Side-chain swaps in a nanobody against a bacterial VOC domain-containing protein

The target was a bacterial VOC domain-containing protein, possibly a single domain of it: MAGVTGIGGVFFKSEDPIALRNWYKEKLGIDSDEYGKVFLWNSVKQPGIGRTIWAPFKEETTYFEPSQKQFMINFRVDDLVELAEELQLKGVEILAPILEESYGKFAHILDLEGNKIELWEPIGENILDLANEETS

The starting binder was a nanobody (VHH) of 120 residues: QLQLVESGGGLVQAGGSMRLSCAASGTGTVEVWGWHRQAPGKQRELVARIYDGRTAYDDSVKGRFTISRDNTKNTVYLQMNSLKVEDTAVYYCAALVPHGDHPTALLSYWGQGTQVTVSS

The predicted pose of the binder on its target:
């Protein structure tokens, strides 16, 4: 059965993304680029490397539409096509056809309160998988 | 578009040392570097990875190999010490680079490979 496997991203509108990213770099050590900050992690339950993205967007972005909220959560999923079919059977509308890119498959839904949710099946993360990890 | 070029391979006697280099040219900042190897008749395997100053190694090379990076030269290195005949392989560098118009876009690039041969 397909499902959510984690938080893939926290996206939010920012009045001045460049100034905000610089503040986070200076104060919290979050060194990001124009696409945000990638946080890599190891799953305790599954082998492999995952990533979660922290990303401020320009206030004018339309990417969160039709939601009127200042944020959008990205959830990682294991099988997006299967999950989308299950959601439709449960009466959840998929807002647009599944988008396929070299780095993942994407779909969008609205939750009960009108928050836009991005569902993301990652592609290409396994290139850096190790059975054991050591940091130095 | 990013291109990766490995160098430093060749022939070395068992017990010896060798340093591989991989330089990236093109646009984009490399987020994660990795070194893979593929021995004759075997599948390609990751031997070392470096991300944000943190390193990880395959069990077969721990204590013998060291991955490092030089951000000013956009280059990754693999220092290989105490080489064994089993280390004979084509070594490939790999890079994950932020790209595109989506925050999750982290694309992979591969070098052409450099042969390392360890003789007994």
């Amino acid at each position: 059965m397909a499902g959510v496997t984690g938080i893939g991203g926290v996206f939010f509108k920012s009045e001045d993304p460049i100034a905000l990213r610089n503040w986070y770099k200076e104060k919290l050590g979050i060194d990001s680029d124009e696409y945000g900050k990638v946080f890599l992690w190891n799953s305790v339950k599954q082998p492999g490397i995952g990533r979660t993205i922290w990303a401020p967007f320009k206030e004018e972005t339309t990417y969160f539409e039709p939601s009127q909220k200042q944020f959008m959560i990205n959830f990682r999923v294991d099988d997006l096509v299967e999950l989308a079919e299950e959601l439709q059977l449960k009466g959840v509308e998929i807002l647009a056809p599944i988008l396929e890119e070299s780095y993942g498959k994407f779909a969008h839904i609205l939750d009960l309160e009108g928050n836009k949710i991005e569902l993301w099946e990652p592609i290409g993360e396994n290139i850096l998988d190790l059975a054991n990890e050591e940091t130095s | 578009q990013l291109q990766l070029v490995e160098s430093g391979g060749g022939l070395v006697q068992a017990g010896g040392s060798m340093r591989l280099s991989c330089a990236a040219s093109g646009t984009g900042t490399v987020e994660v570097w990795g070194w893979h190897r593929q021995a004759p008749g075997k599948q390609r395997e990751l031997v070392a990875r470096i991300y944000d100053g943190r390193t990880a190694y395959d069990d077969s090379v721990k204590g013998r190999f060291t991955i490092s990076r030089d951000n000013t030269k956009n280059t990754v290195y693999l220092q290989m010490n105490s080489l064994k005949v089993e280390d004979t392989a084509v070594y490939y560098c790999a890079a994950l680079v932020p790209h595109g118009d989506h925050p999750t876009a982290l694309l992979s690039y591969w070098g052409q490979g450099t042969q390392v041969t360890v003789s007994s």

Residues are numbered sequentially along each chain, without an antibody numbering scheme. In the starting model, the nanobody's CDR3 lay against a largely hydrophobic set of target strand residues, including F11, I53, F57, F106 and W120, bordered by target Y35, Y63 and Y103. CDR1, CDR2 and parts of the framework met the target's C-terminal stretch, from I127 onward.

All structures and binding changes here were computed predictions rather than measurements. Each variant was made from the best design so far, called the template, and compared with it. Target residues are labeled as such, and all others belong to the binder.

The first variant modeled was Y51→N/P103→D, and it appeared to impair binding severely. Y51 had hydrogen-bonded to the backbone of target V38 and rested on target L40, while P103 sat against target F11, A55 and F57. The variant could not be placed reliably. Burying a carboxylate among those nonpolar residues was a plausible cost, although the two swaps could not be separated.

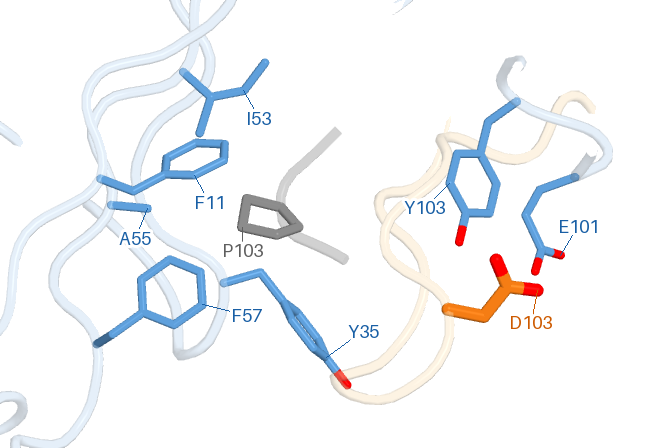
P103→D laid onto the template's pose near target F11, A55 and F57, with the old side chain gray, the new one orange and target residues blue. These views use one predicted model apiece and draw its polar contacts as dashes; the discussion ignores those that don't recur across predictions.

When R49→I/T104→R was assessed, it fell far below the template in predicted binding. R49 in CDR2 had made a salt bridge with target E133 and a hydrogen bond to the backbone of target L128, neither possible for an isoleucine side chain. T104 had nestled against target I53, F106 and W120, where arginine was probably too long and too charged. No dependable pose emerged to confirm either idea.

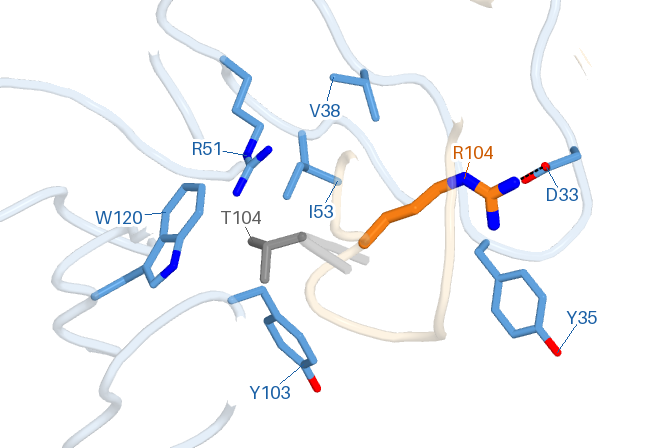
T104→R with target R51, I53 and W120.

In silico, the affinity of A56→K/T104→P declined steeply. A56 had only grazed the target's C-terminal stretch, whereas the backbone of T104 had hydrogen-bonded to target R51. Proline restricts the backbone and lacks an amide hydrogen, so it may have distorted this part of CDR3, but the variant's placement was uncertain.

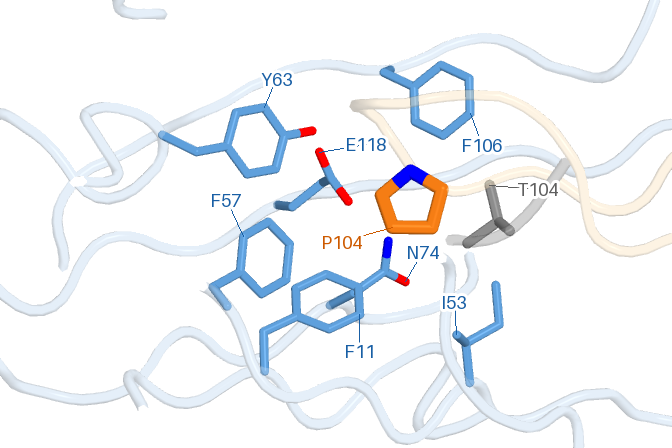
T104→P among target I53, N74 and F106.

After Y51→I/H102→R, the predicted affinity was lower. The swaps replaced Y51, with its bond to the target backbone, and H102, which had hydrogen-bonded to target Y63 and E118 amid several aromatic rings. With no trustworthy pose for the variant, the contacts did not reveal which change mattered.

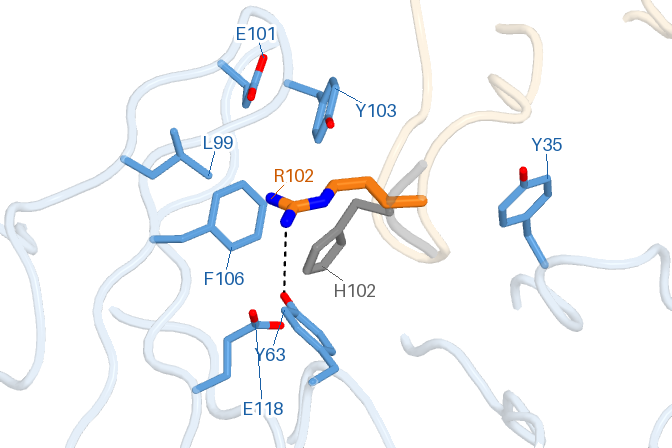
H102→R near target Y63, Y103, F106 and E118.

Modeling R49→K/P98→N suggested a large loss of binding. P98 had hardly reached target D33, while R49 had combined packing, a hydrogen bond and a salt bridge. Lysine keeps the charge but lacks arginine's flat, multidentate head, and removing a proline can loosen a loop. Both explanations remained conjecture, since the complex was poorly defined.

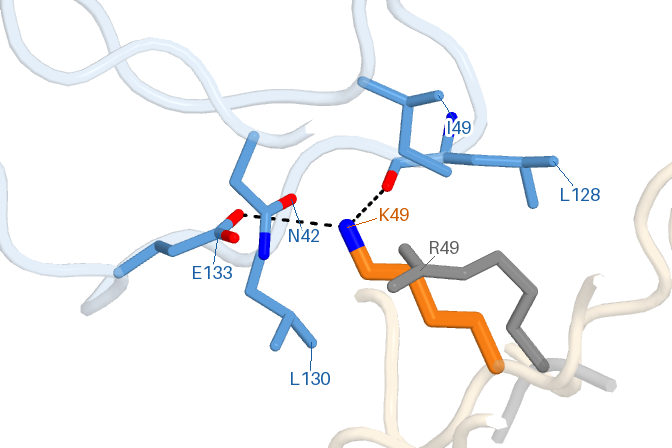
R49→K beside target I49, L128 and E133.

The variant Y51→I/A56→V/P103→L/L106→F was predicted to underperform the template by a wide margin. It altered packing at once on target L40 (from position 51), target F11 and F57 (from 103) and target R51 (from 106), and enlarged the lightly engaged A56. No clear binding mode resulted, and no single swap could be blamed.

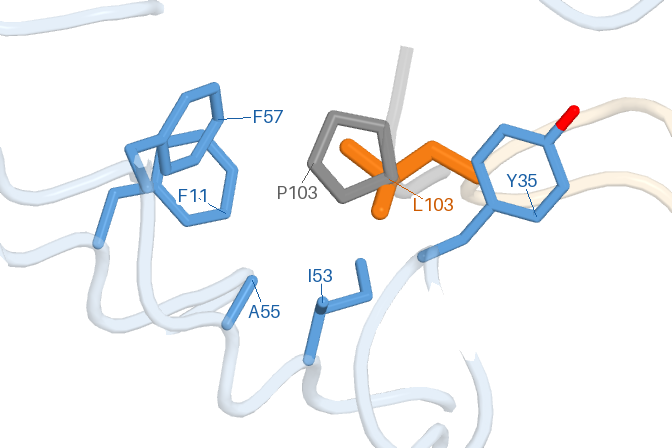
P103→L with target F11, A55 and F57.

The computed affinity of G100→Q/L107→V declined relative to the template. The backbone of G100 had hydrogen-bonded to target Y35, and L107 had leaned on target Y103. The shorter valine may have fallen short of that ring, or the loop may have rearranged, but the model was too uncertain to tell.

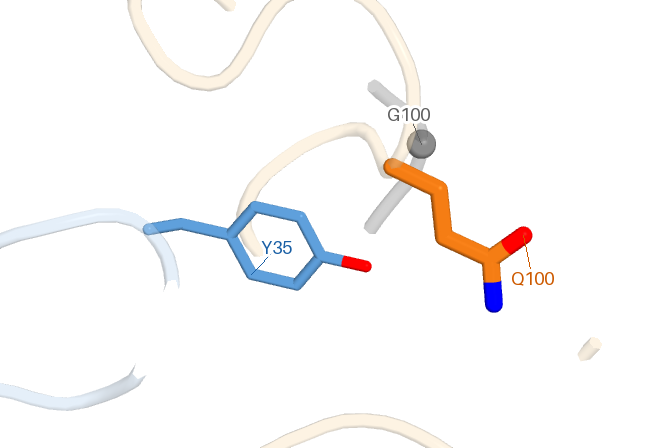
G100→Q next to target Y35.

After T29→R/P103→L, the predicted affinity was much higher, and this variant became the template. T29 in CDR1 had made no lasting contact, whereas R29 formed a salt bridge with target D33. L103 kept proline's contacts with target F11 and F57 and exchanged target A55 for Y35. The pose shifted too: L46 and a hydrogen bond from R49 moved from target L128 to I127, V32 gained contact with target I127, and H36 lost its bond there. The charge pair and the larger hydrophobe may both have helped. P103→L had also appeared in a losing variant, a reminder that a failed combination does not condemn each of its swaps.

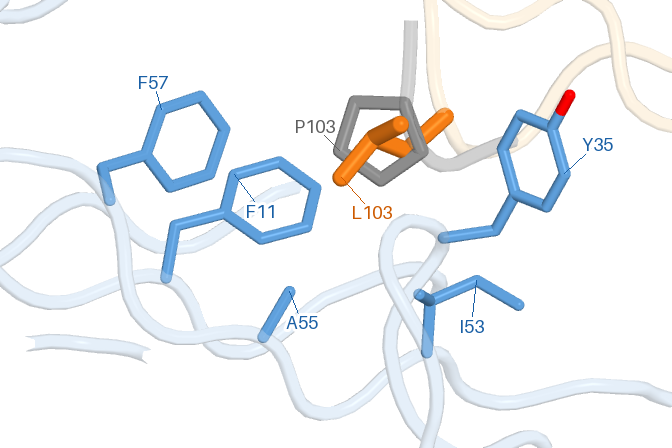
P103→L among target F11, Y35 and F57.

Next modeled was Y51→I/T104→V, which appeared to enhance binding and was carried forward. Valine resembles threonine in shape, with a methyl in place of the hydroxyl. V104 retained the backbone bond to target R51 and the packing against target G8, I53 and W120, and added target N74 and F106, suggesting a better match to a mostly nonpolar pocket. I51 held on to target L40, R51 and L128 but gave up target I49. Elsewhere, E31 gained a salt bridge with target R51 and L103 lost target F11, so the effects extended beyond the swapped positions.

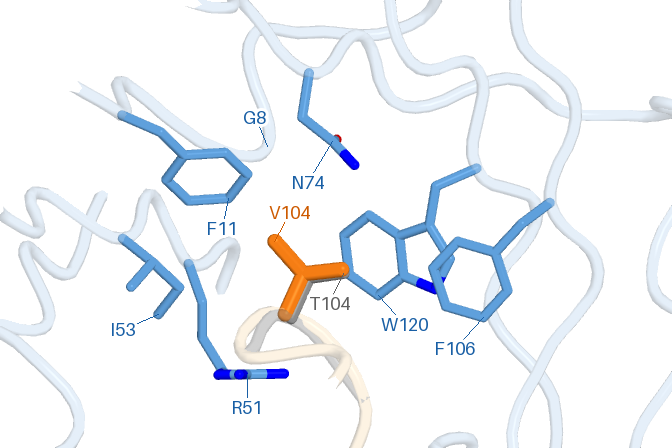
T104→V surrounded by target G8, I53, N74, F106 and W120.

On assessment, G34→V/P98→Y trailed far behind the new template in predicted binding. G34 had just brushed target I127, and P98 had lain against target Y35. Both swaps added bulk, which may have crowded the interface or reshaped the loops, though no reliable structure showed this.

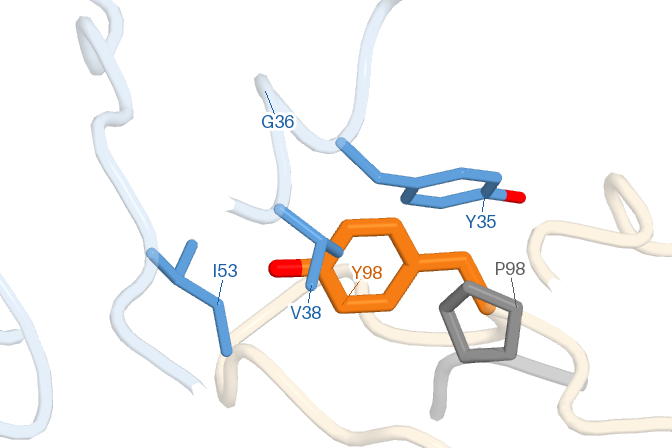
P98→Y near target Y35, G36 and V38.

In silico, the affinity of E31→M/V104→E dropped sharply. Methionine could not keep the salt bridge from E31 to target R51, and glutamate brought a charge to the position facing target I53, F106 and W120. Stripping water from a carboxylate is costly, which offered a likely explanation, although the pose was unresolved.

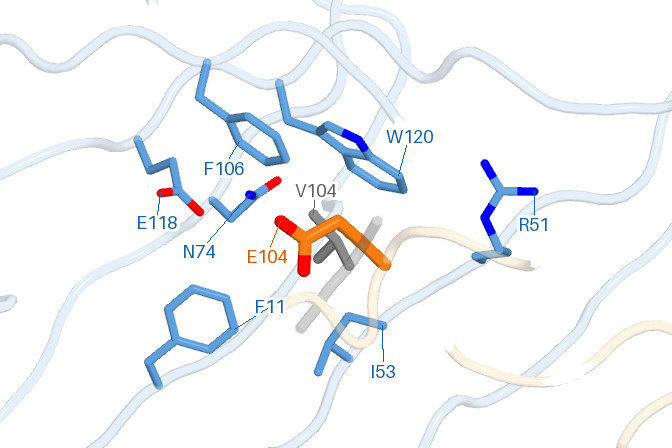
V104→E with target I53, F106 and W120.

With E31→I/G100→Y, the expected affinity was lower. E31 had touched target V38 and paired with target R51, but I31 found no stable partner. Y100, for all its size, only skimmed target Y35, as glycine had. New contacts from R49, D52 and R54 evidently did not compensate, and L106 lost target E125. The missing salt bridge was the most plausible cause.

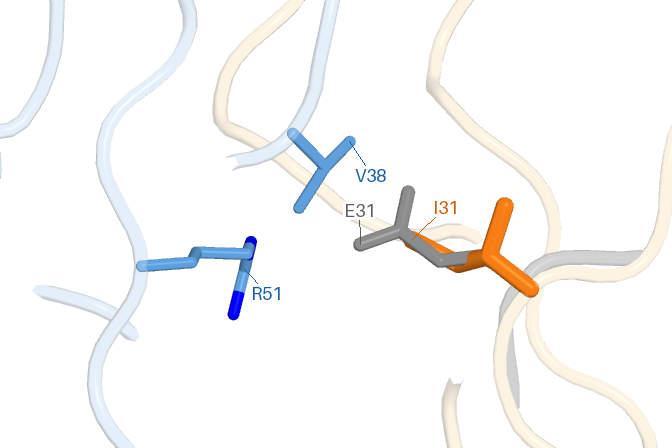
E31→I beside target V38 and R51.

In the model, D52→S/G100→A appeared to leave binding about the same, so the template was kept. Before and after, position 52 made only glancing contact with target L40, as did position 100 with target Y35. These marginal sites seemed to tolerate small side chains without gaining from them.

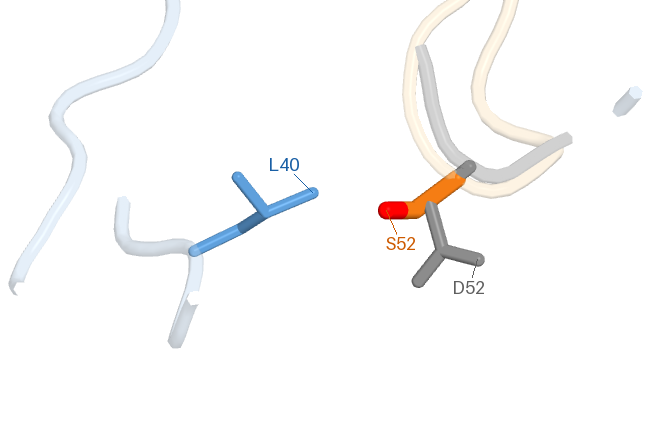
D52→S next to target L40.

The R29→K/I51→Q variant was predicted to perform far worse than the template. R29 had packed against target D33 and Y35 as well as forming its salt bridge, yet K29 scarcely reached target D33. Q51 gained a hydrogen bond to the backbone of target V38 but lost isoleucine's contacts with target R51 and L128. The pose moved, and the E31 salt bridge broke. Keeping a positive charge and adding a hydrogen bond apparently did not make up for the lost fit.

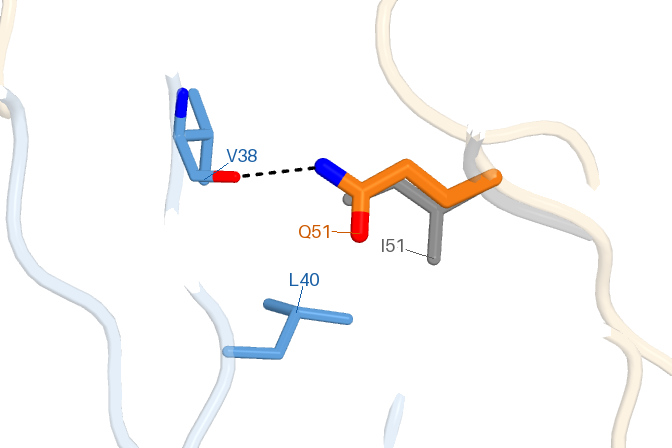
I51→Q with target V38 and L40, the old binder laid onto the new pose.

The computed affinity of R29→T/L103→F fell a long way. Restoring threonine removed the charge that had paired with target D33, and a rigid phenylalanine may have fitted poorly where leucine had met target Y35 and F57. Without a credible pose, the loss could not be divided between them.

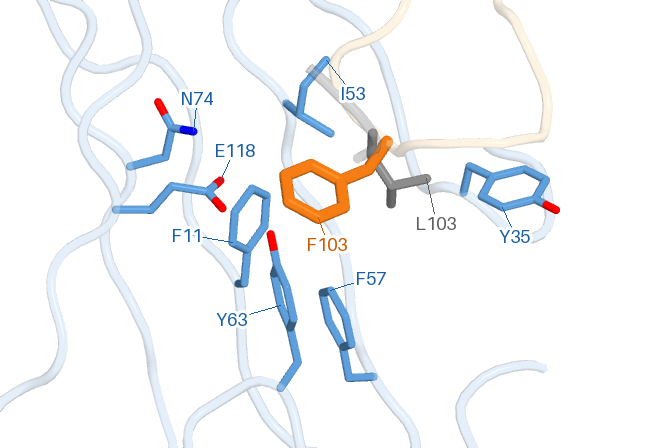
L103→F among target F11, Y35 and F57.

After R49→L/V104→L, the predicted affinity was much lower. In this template, R49 hydrogen-bonded to target N132 and the backbone of target L130, which a leucine side chain cannot do. L104 remained hydrophobic but was longer and differently branched than valine, and may have overfilled the pocket. The variant's position on the target was uncertain.

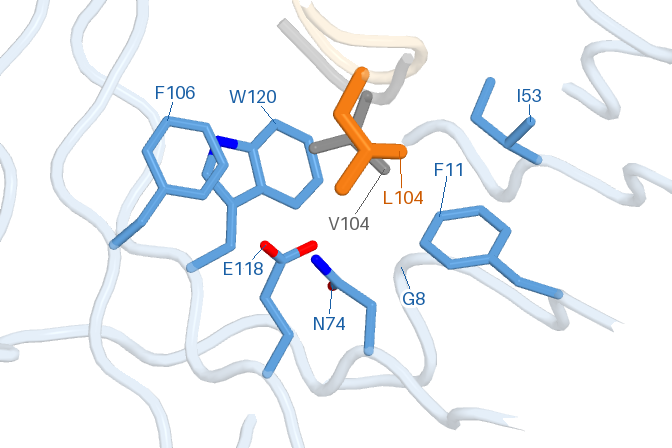
V104→L with target I53, N74, F106 and W120.

Modeling R49→Y/V104→S pointed to strongly impaired binding. Y49 rested on target L128 but made none of arginine's hydrogen bonds, and nearby R54, A56 and Y57 lost contacts. S104 kept the backbone bond to target R51 and added a bond to the backbone of target G8, but no longer touched target I53, N74 or F106. That new polar contact seemed a poor return for the losses at both sites.

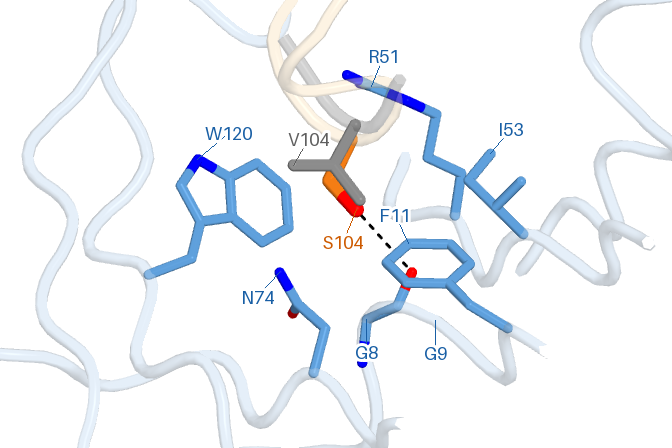
V104→S near target G8, R51 and W120.

When A94→V/G100→P/D101→E/H102→R was assessed, it outperformed the template in predicted binding and replaced it. R102 kept histidine's packing against target L99, Y103 and F106, and traded a hydrogen bond to target Y63 for a salt bridge with target E118. V94, P100 and E101 only lightly touched target I127, Y35 and Y63, respectively, though proline may have stiffened the loop. The salt bridge was the most visible gain, but H102→R had earlier been part of a losing pair on the starting design, so any benefit may have depended on its surroundings.

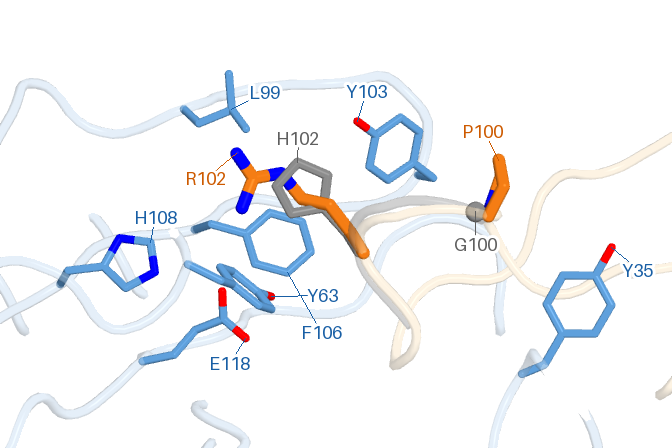
H102→R and G100→P with target Y35, Y63, Y103, F106 and E118.

That variant was the best overall, with far better predicted binding than the start. It carried T29→R/Y51→I/A94→V/G100→P/D101→E/H102→R/P103→L/T104→V.

Its sequence was: QLQLVESGGGLVQAGGSMRLSCAASGTGRVEVWGWHRQAPGKQRELVARIIDGRTAYDDSVKGRFTISRDNTKNTVYLQMNSLKVEDTAVYYCVALVPHPERLVALLSYWGQGTQVTVSS

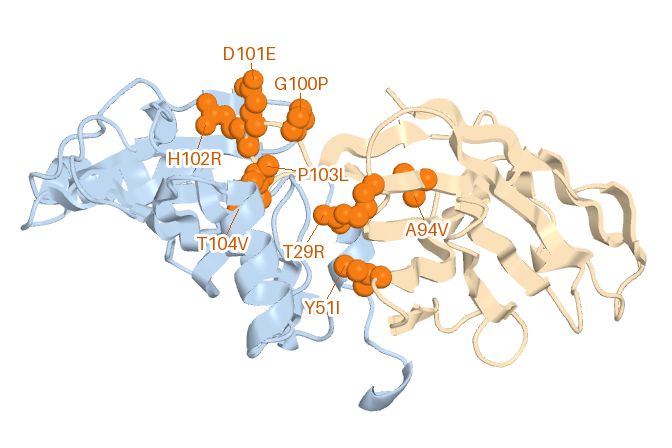
The whole final complex, with the target pale blue, the binder pale orange and side chains that differ from the start as orange spheres.

Because swaps always came in groups, the preferences at single positions are inferences. The predictions favored a CDR3 with closely fitting aliphatic side chains: valine at 104 against target I53, F106 and W120, with its backbone bonded to target R51, and leucine at 103 against target Y35 and F57. Around that core they favored complementary charges, with R29 facing target D33, E31 facing target R51 and, in the final loop, R102 facing target E118. Along the target's C-terminal stretch, they favored arginine at 49 for its hydrogen bonds, supported by nonpolar V32, L46 and I51.

The predictions disfavored every variant that replaced R49, E31 or the newly installed R29, even when lysine stood in for arginine. They also disfavored variants with a charged residue, proline, leucine or serine at 104, aspartate or phenylalanine at 103, a polar amide at 51, or a replacement for P98. Positions 52 and 100 appeared more forgiving. Overall, the models preferred a snug hydrophobic center ringed by well-placed salt bridges.